The target was a DUF2007 domain-containing protein from Bacteroidota. Its binding site comprised a helix, the loop following it and neighbouring strands.

Target sequence: MAADELIHIYSGSFLNAQFVANVLDENNIKCMVKDDYQNSIIAGWVSPGSENSVRVFVAKKDVEAAKEVIKNARD

Starting antibody Fv: VH: EVQLVQSGAEVKKPGSSVKVSCKASGYTDNDYPMHWVRQAPGQSLEWIGYIDAAEGKTDYNQKFKNRATLTVDNPTNTAYMELSSLRSEDTAFYYCVNVYDAHDYWGQGTLVTVSS VL: DIQLTQSPSTLSASVGDRVTITCRASESVIDRGYNLLTWFQQKPGKAPKLLMYAATNLHSGVPSRFSGSGSGTEFTLTISSLQPDDFATYYCQQSRSNPISFGQGTKVEVK

Backbone model:
């Protein structure tokens, strides 16, 4: 992967984030999905009372396209 | 590579405040939690709290809730820990710890000495 | 608040020894099926280094001579054959509940 800057564009439940990732893939927008809880366990620092948030990232060049695609899919 | 660089050592009088900075580099946003801990010389670690700017959350160890303030300045990618009403018991190394991509990244530590 | 008590507080050992450190939690550290119990190694003048996460898992780059066991409230860190680099202070940490807390430490020193 090139040294593209990854930008956080969505946070939500596992199911909602998976929906978002699928929509981005259907529109040929590459994304990265990160599970905050699992990553925090591996890092040894869970935030007490944290939500089970999943974050979706895209390359900086794709941010506006990704936001539009997500908005259209949820309407 | 993620690096956390903290502000330099401070000598403070009882009753004053200290603000320790922690500048992050190697990533471009403040979406990841920053924890603050301290360690008095020769002693164990004590958790102060965390800030997660992306979630708009702060949470504090109740021991520090009325004296500690955690903030982030997004433009400079810098986190701050301010501790007020200092006492000699607050003499410690203060560390920022960033939880990023399944790793914990530590600042180099800031010695705060509180003495008359 | 979850208190963590380590034993022993100080341990004298020689290179090649098997070293065992225990950590007892005042309440269970299990959250959603995971033991939120972490082991750190700290050398003088340095920040702690993450060794083990979720009680039993080696973190990236940690030598396989380190192992962890236990669940709920009782945990053990084992060094199978102590190396010169392993003389340090070891801390257990829980992040299940606010406040995140640490054991008082176990100093492993040269016999």
């Amino acid at each position: 992967m090139a040294a593209d800057e990854l930008i956080h564009i969505y946070s939500g439940s596992f199911l909602n984030a998976q929906f978002v990732a699928n929509v981005l893939d259907e529109n040929n927008i590459k994304c990265m999905v990160k599970d905050d809880y699992q990553n925090s366990i591996i890092a040894g620092w869970v935030s007490p009372g944290s939500e089970n948030s999943v974050r979706v990232f895209v390359a900086k060049k794709d941010v506006e396209a990704a936001k539009e695609v997500i908005k259209n899919a949820r309407d | 590579e993620v690096q956390l660089v903290q502000s330099g050592a401070e000598v403070k009088k009882p009753g004053s405040s200290v603000k320790v900075s922690c500048k992050a580099s190697g990533y471009t946003d403040n979406d990841y939690p920053m924890h603050w801990v301290r360690q008095a010389p020769g002693q164990s670690l004590e958790w102060i709290g965390y800030i997660d700017a992306a979630e708009g959350k702060t949470d504090y160890n109740q021991k520090f809730k009325n004296r500690a303030t955690l903030t982030v300045d997004n433009p400079t990618n810098t986190a701050y820990m301010e501790l007020s009403s200092l006492r000699s018991e607050d003499t410690a190394f203060y560390y920022c710890v960033n939880v990023y991509d399944a790793h914990d990244y530590w600042g180099q530590g800031t010695l705060v000495t509180v003495s008359s | 608040d979850i208190q963590l008590t380590q034993s022993p507080s100080t341990l004298s050992a020689s290179v090649g020894d098997r070293v065992t450190i225990t950590c007892r939690a005042s309440e269970s550290v299990i959250d959603r099926g995971y033991n939120l119990l972490t082991w750190f190694q700290q050398k003088p003048g340095k920040a702690p280094k993450l060794l083990m996460y979720a009680a039993t898992n080696l973190h990236s780059g940690v030598p396989s001579r380190f192992s962890g066991s236990g669940s709920g409230t009782e945990f053990t860190l084992t060094i199978s054959s102590l190396q010169p680099d392993d003389f340090a202070t070891y801390y257990c940490q829980q992040s299940r509940s606010n406040p995140i807390s640490f054991g008082q430490g176990t100093k492993v020193e040269v016999k």

All structures and binding effects described here were predicted by computation, and none was measured. Residues were numbered sequentially along each chain, not by an antibody scheme.

In the starting complex, target loop residue Trp45 lay between the two variable domains. The light chain covered much of the target helix, while heavy-chain loops reached target strand residues His8 and Arg55. Each mutant was compared with its parent, the best design up to that point.

## Mutant 1

The variant with heavy-chain Val97Asp and light-chain His59Trp, set against the parent, was a far weaker predicted binder. Val97 had rested against target Trp45, and His59 had contacted target Ile42 and hydrogen-bonded to its backbone. The mutant could not be placed reliably. Burying a charge beside the tryptophan may have been costly, as may enlarging light-chain position 59.

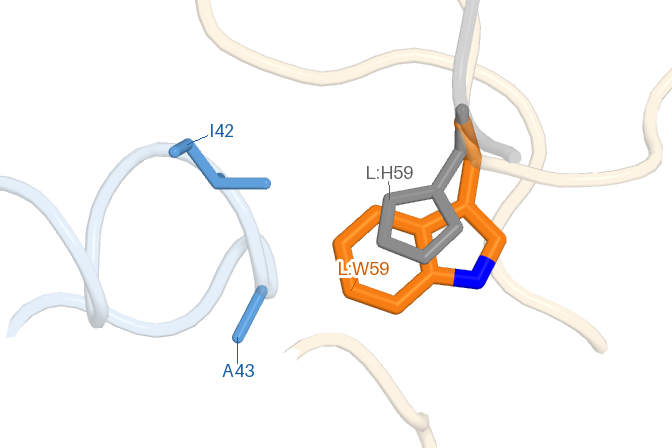
Light-chain His59Trp, laid onto the parent's pose near target Ile42 and Ala43, with the old side chain gray, the new one orange and target residues blue. Dashes in these pictures mark polar contacts in a single prediction; the text counts only contacts that most of the models share.

## Mutant 2

For heavy-chain Glu55Thr with light-chain Ser95Phe, the predicted strength of binding shrank. Glu55 had only grazed the target, whereas Ser95 had hydrogen-bonded to the backbone of target Val46. Phenylalanine lacks the hydroxyl and might have crowded that loop, although no dependable structure was obtained.

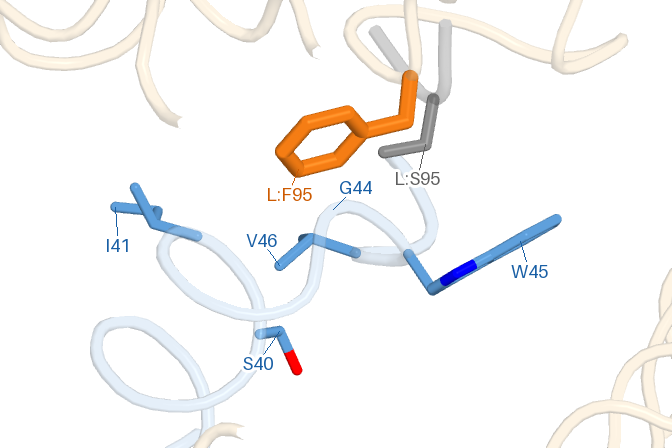
Light-chain Ser95Phe beside target Gly44, Trp45 and Val46.

## Mutant 3

What heavy-chain His35Ile and light-chain Leu36Thr did was sharply reduce predicted binding. His35 had lined the pocket around target Trp45, and Leu36 had covered target Ile41 and Val46. The new arrangement was uncertain, but both mutations plausibly worsened the fit to these nonpolar side chains.

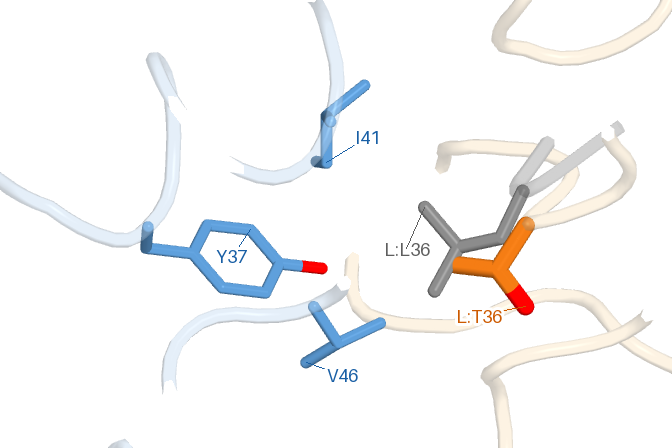
Light-chain Leu36Thr with target Tyr37, Ile41 and Val46.

## Mutant 4

The variant with heavy-chain His103Leu and light-chain Ile100Asn was predicted to engage the target less strongly than the parent did. His103 had made only marginal contact, while Ile100 had lain against target Trp45 and Pro48. A polar amide probably suited those rings poorly, though the mutant's geometry remained unresolved.

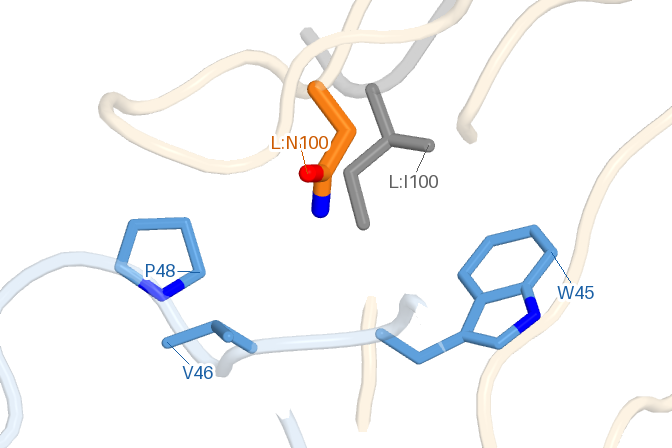
Light-chain Ile100Asn near target Trp45, Val46 and Pro48.

## Mutant 5

When heavy-chain Asp29Ser and Val99His were introduced, the modelled complex was about as tight as before. Position 29 contributed little contact in either form. Val99 had touched target Ser40 and Trp45; His99 kept Ser40, reached target Ala43 and hydrogen-bonded to target Asp36. Hydrogen bonds from heavy-chain Asp104 to target Trp45 and from light-chain Thr38 to target Gly44 disappeared, perhaps offsetting the gains. The starting design remained the parent.

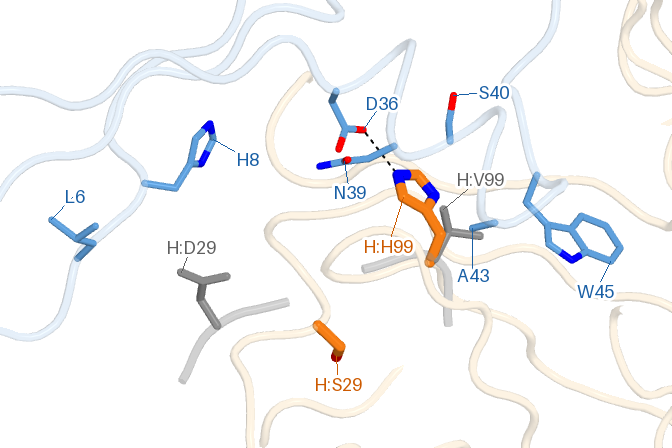
Heavy-chain Val99His and Asp29Ser with target His8, Asp36, Ser40, Ala43 and Trp45.

## Mutant 6

The heavy-chain Pro33Tyr and Ala54Ile variant, set against the parent, was a stronger predicted binder. Both original residues had scarcely reached the target. In CDR-H1, Tyr33 now hydrogen-bonded to target Asp36 and Arg55; in CDR-H2, Ile54 lay across target His8, Arg55 and Phe57. Heavy-chain Asp29 and Asp31 gained salt bridges to target Lys34, although Asp31 also approached the like-charged target Asp36. The larger side chains apparently filled unused space, and both were carried forward.

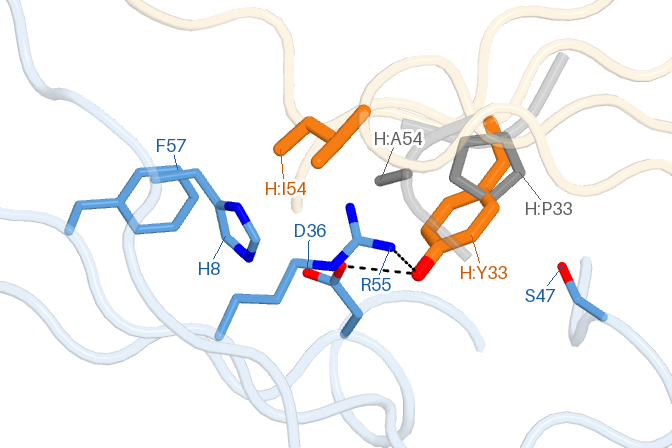
Heavy-chain Pro33Tyr and Ala54Ile with target His8, Asp36, Arg55 and Phe57.

## Mutant 7

For heavy-chain Val97Tyr with light-chain Asn98Val, computed binding strength fell. Tyr97 kept valine's contact with target Trp45 and added hydrogen bonds to it and to the target Ala43 backbone. However, heavy-chain Val99 lost Trp45, heavy-chain Asp101 lost a salt bridge to target Lys34, and light-chain Val98 gave up asparagine's contact with target Pro48. The bulky tyrosine may have displaced its neighbours.

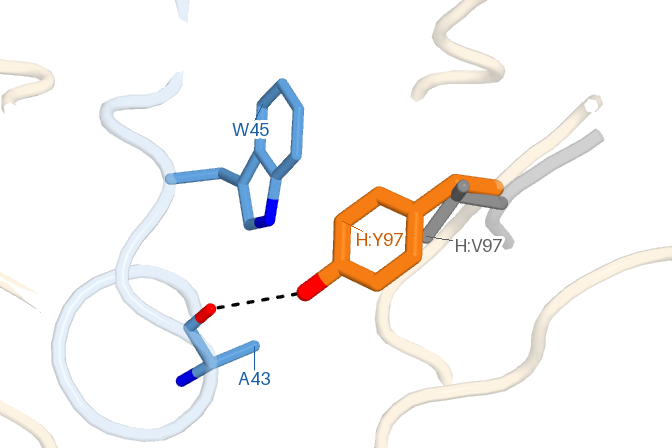
Heavy-chain Val97Tyr beside target Ala43 and Trp45.

## Mutant 8

Heavy-chain Tyr33Thr and light-chain Ile100Val essentially left predicted binding as it was. Thr33 lacked the hydrogen bonds to target Asp36 and Arg55, and Val100 retained target Pro48 but not Trp45. Heavy-chain Tyr50 gained packing and a backbone hydrogen bond at Pro48, which may have compensated. Tyr33 thus appeared replaceable in this setting, but the parent was retained.

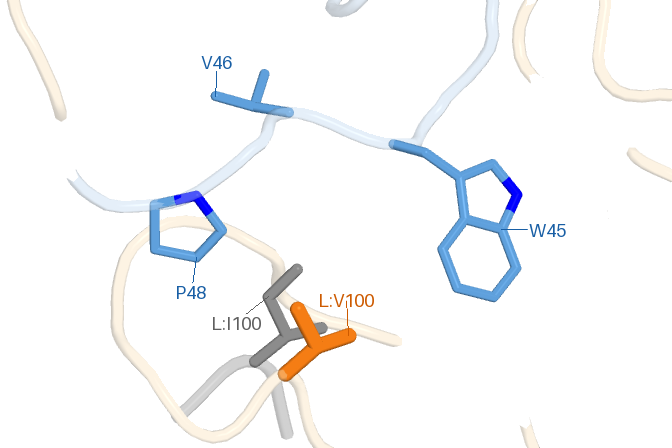
Light-chain Ile100Val near target Trp45, Val46 and Pro48.

## Mutant 9

The heavy-chain Ile54Pro and Tyr100Lys variant engaged the target less strongly than the parent in the predictions. Pro54 kept target His8 but lost Arg55 and Phe57. Lys100 put a positive charge near target Lys34, which tyrosine had merely brushed. Lost packing and repulsion could both have contributed.

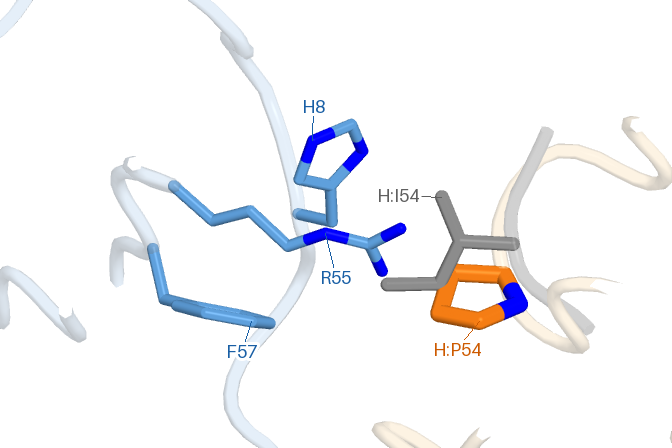
Heavy-chain Ile54Pro with target His8, Arg55 and Phe57.

## Mutant 10

When heavy-chain Ile54Ala and Glu55Lys were introduced, the modelled complex was weaker. Neither new residue held a stable contact. Alanine gave up the packing on the strands, and lysine lost the hydrogen bond to target Ser11 and salt bridge to target Arg55 that Glu55 made in this parent. The uncovered strands offered one explanation, though the charge reversal could also have mattered.

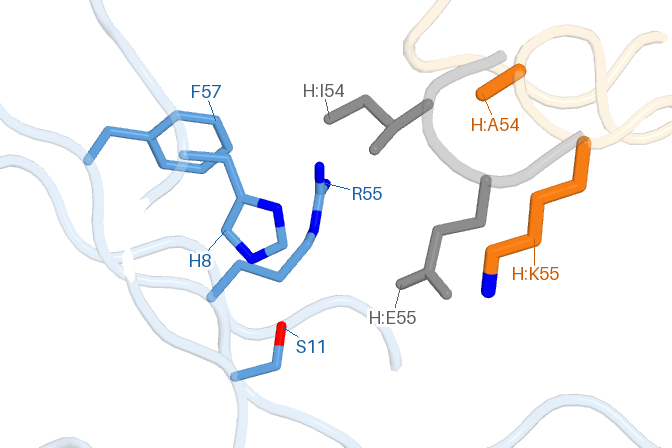
Heavy-chain Ile54Ala and Glu55Lys with target His8, Ser11, Arg55 and Phe57.

## Mutant 11

The light-chain Tyr34Phe and Leu36Ile variant, set against the parent, was a roughly equivalent predicted binder. These CDR-L1 positions still covered target Tyr37, Ile41 and Val46, losing only the Tyr34 hydrogen bond to target Gln38. Nonpolar coverage seemed to matter more here than the hydroxyl. Neither mutation was kept.

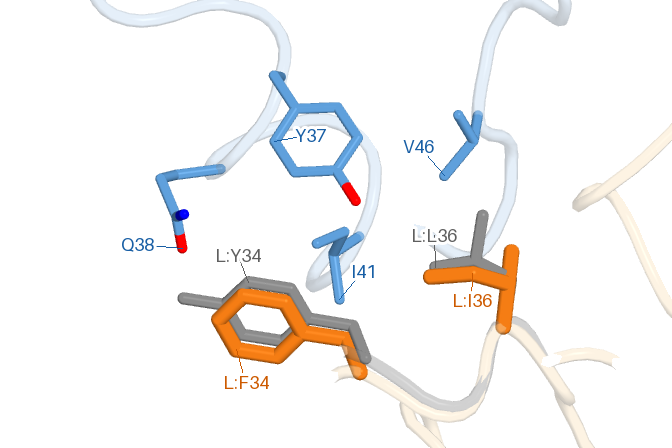
Light-chain Tyr34Phe and Leu36Ile with target Tyr37, Gln38, Ile41 and Val46.

## Mutant 12

For heavy-chain Glu55Ser with Asp104Asn, the predicted strength of binding grew. Ser55 gave up the bonds to target Ser11 and Arg55. In CDR-H3, Asn104 stayed against target Trp45 without aspartate's hydrogen bond, and light-chain His59 lost its bond to target Ile42. These losses did not explain the gain. Neutral side chains may have been easier to bury than carboxylates, but their separate effects were unknown. Both mutations passed into the new parent.

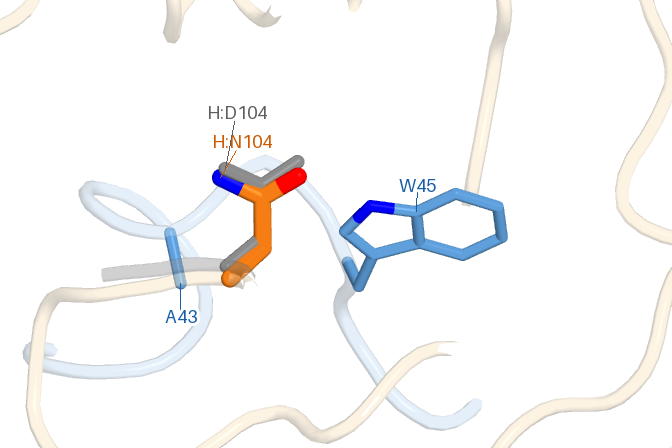
Heavy-chain Asp104Asn beside target Ala43 and Trp45.

## Mutant 13

The net effect of light-chain Arg32Tyr and Gln93His was to leave computed binding about where it was. Tyr32 kept target Tyr37 and added Glu51, while His93 exchanged a hydrogen bond to the target Gly44 backbone for contact with Trp45. Losses elsewhere, including heavy-chain Ile54 against target Phe57 and heavy-chain Asn104 against Trp45, may have balanced the gains. The parent was unchanged.

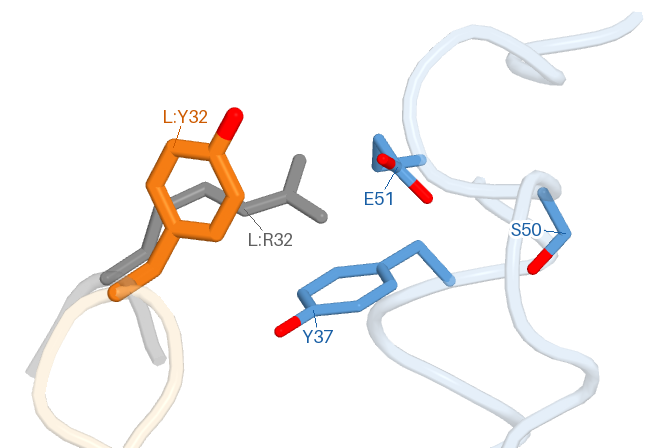
Light-chain Arg32Tyr near target Tyr37, Ser50 and Glu51.

## Mutant 14

The variant with heavy-chain Ile54Val and light-chain Leu36Ile was predicted to engage the target far less strongly than the parent did. Val54 retained target His8 and Arg55 but fell short of Phe57, while Ile36 preserved leucine's contacts. Because Leu36Ile had been tolerated in mutant 11, Val54 was the likelier cause, although the backgrounds differed. So small a contact change did not fully explain the size of the drop.

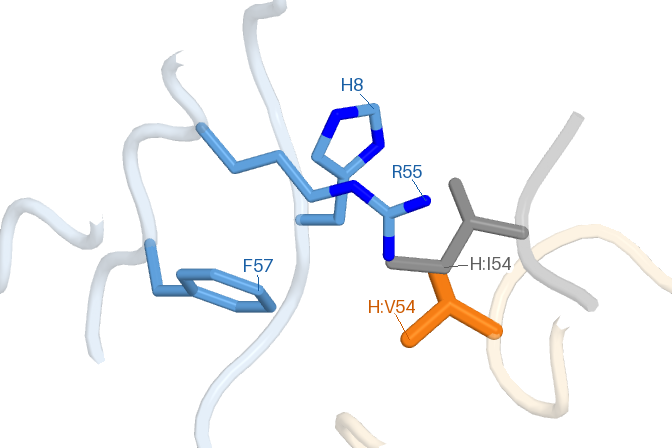
Heavy-chain Ile54Val with target His8, Arg55 and Phe57.

## Mutant 15

When heavy-chain Tyr33Phe and Ile54Glu were introduced, the modelled complex was far weaker. Phe33 still touched target Asp36 but lost the hydrogen bonds to it and to Arg55. Glu54 hydrogen-bonded to target His8 and formed a salt bridge with Arg55, but left Phe57. Heavy-chain Asp52 lost its own bridge to Arg55, suggesting that glutamate displaced an existing partner while sacrificing nonpolar packing.

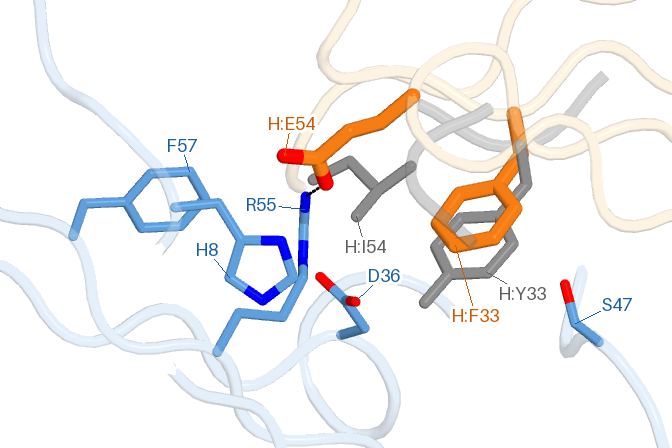
Heavy-chain Ile54Glu and Tyr33Phe with target His8, Asp36, Arg55 and Phe57.

## Final design

Mutant 12 was the best design overall, carrying heavy-chain Pro33Tyr, Ala54Ile, Glu55Ser and Asp104Asn. Its predicted binding was far better than that of the starting Fv, and its interface was modelled with moderate confidence.

Final sequence: VH: EVQLVQSGAEVKKPGSSVKVSCKASGYTDNDYYMHWVRQAPGQSLEWIGYIDAISGKTDYNQKFKNRATLTVDNPTNTAYMELSSLRSEDTAFYYCVNVYDAHNYWGQGTLVTVSS VL: DIQLTQSPSTLSASVGDRVTITCRASESVIDRGYNLLTWFQQKPGKAPKLLMYAATNLHSGVPSRFSGSGSGTEFTLTISSLQPDDFATYYCQQSRSNPISFGQGTKVEVK

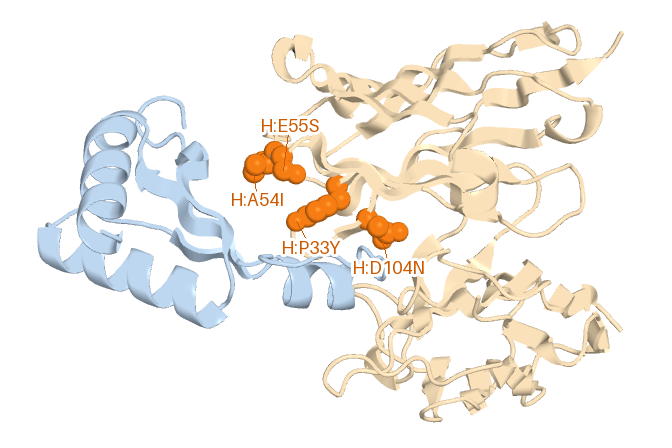
The whole final complex, with the target pale blue, the binder pale orange and side chains differing from the start as orange spheres.

## What the target wants from a binder

Because mutations came in pairs, preferences at single positions remained inferences. The predictions favored a largely nonpolar pocket for target Trp45, formed by heavy-chain His35, Val37, Val97, Val99, Asn104 and Trp106 with light-chain Phe40, Ile100 and Phe102. Around it, polar light-chain Thr38, Gln93 and Ser95 bonded to the target loop's backbone, while an aromatic residue at light-chain 34 and an aliphatic one at 36 covered the helix.

On the strands, the predictions favored isoleucine at heavy-chain 54, spanning target His8, Arg55 and Phe57; every mutant that replaced it fared worse. Heavy-chain Asp52 and Asp101 complemented target Arg55 and Lys34, and heavy-chain Tyr33 added hydrogen bonds without appearing essential. Neutral polar residues at heavy-chain 55 and 104 were favored together.

The changes to avoid were charge or bulk at heavy-chain 97, a large ring at light-chain 95, polar replacements at light-chain 36 and 100, positive charge near target Lys34 or Arg55, and a shorter or charged side chain at heavy-chain 54. Added hydrogen bonds did not by themselves improve predicted binding.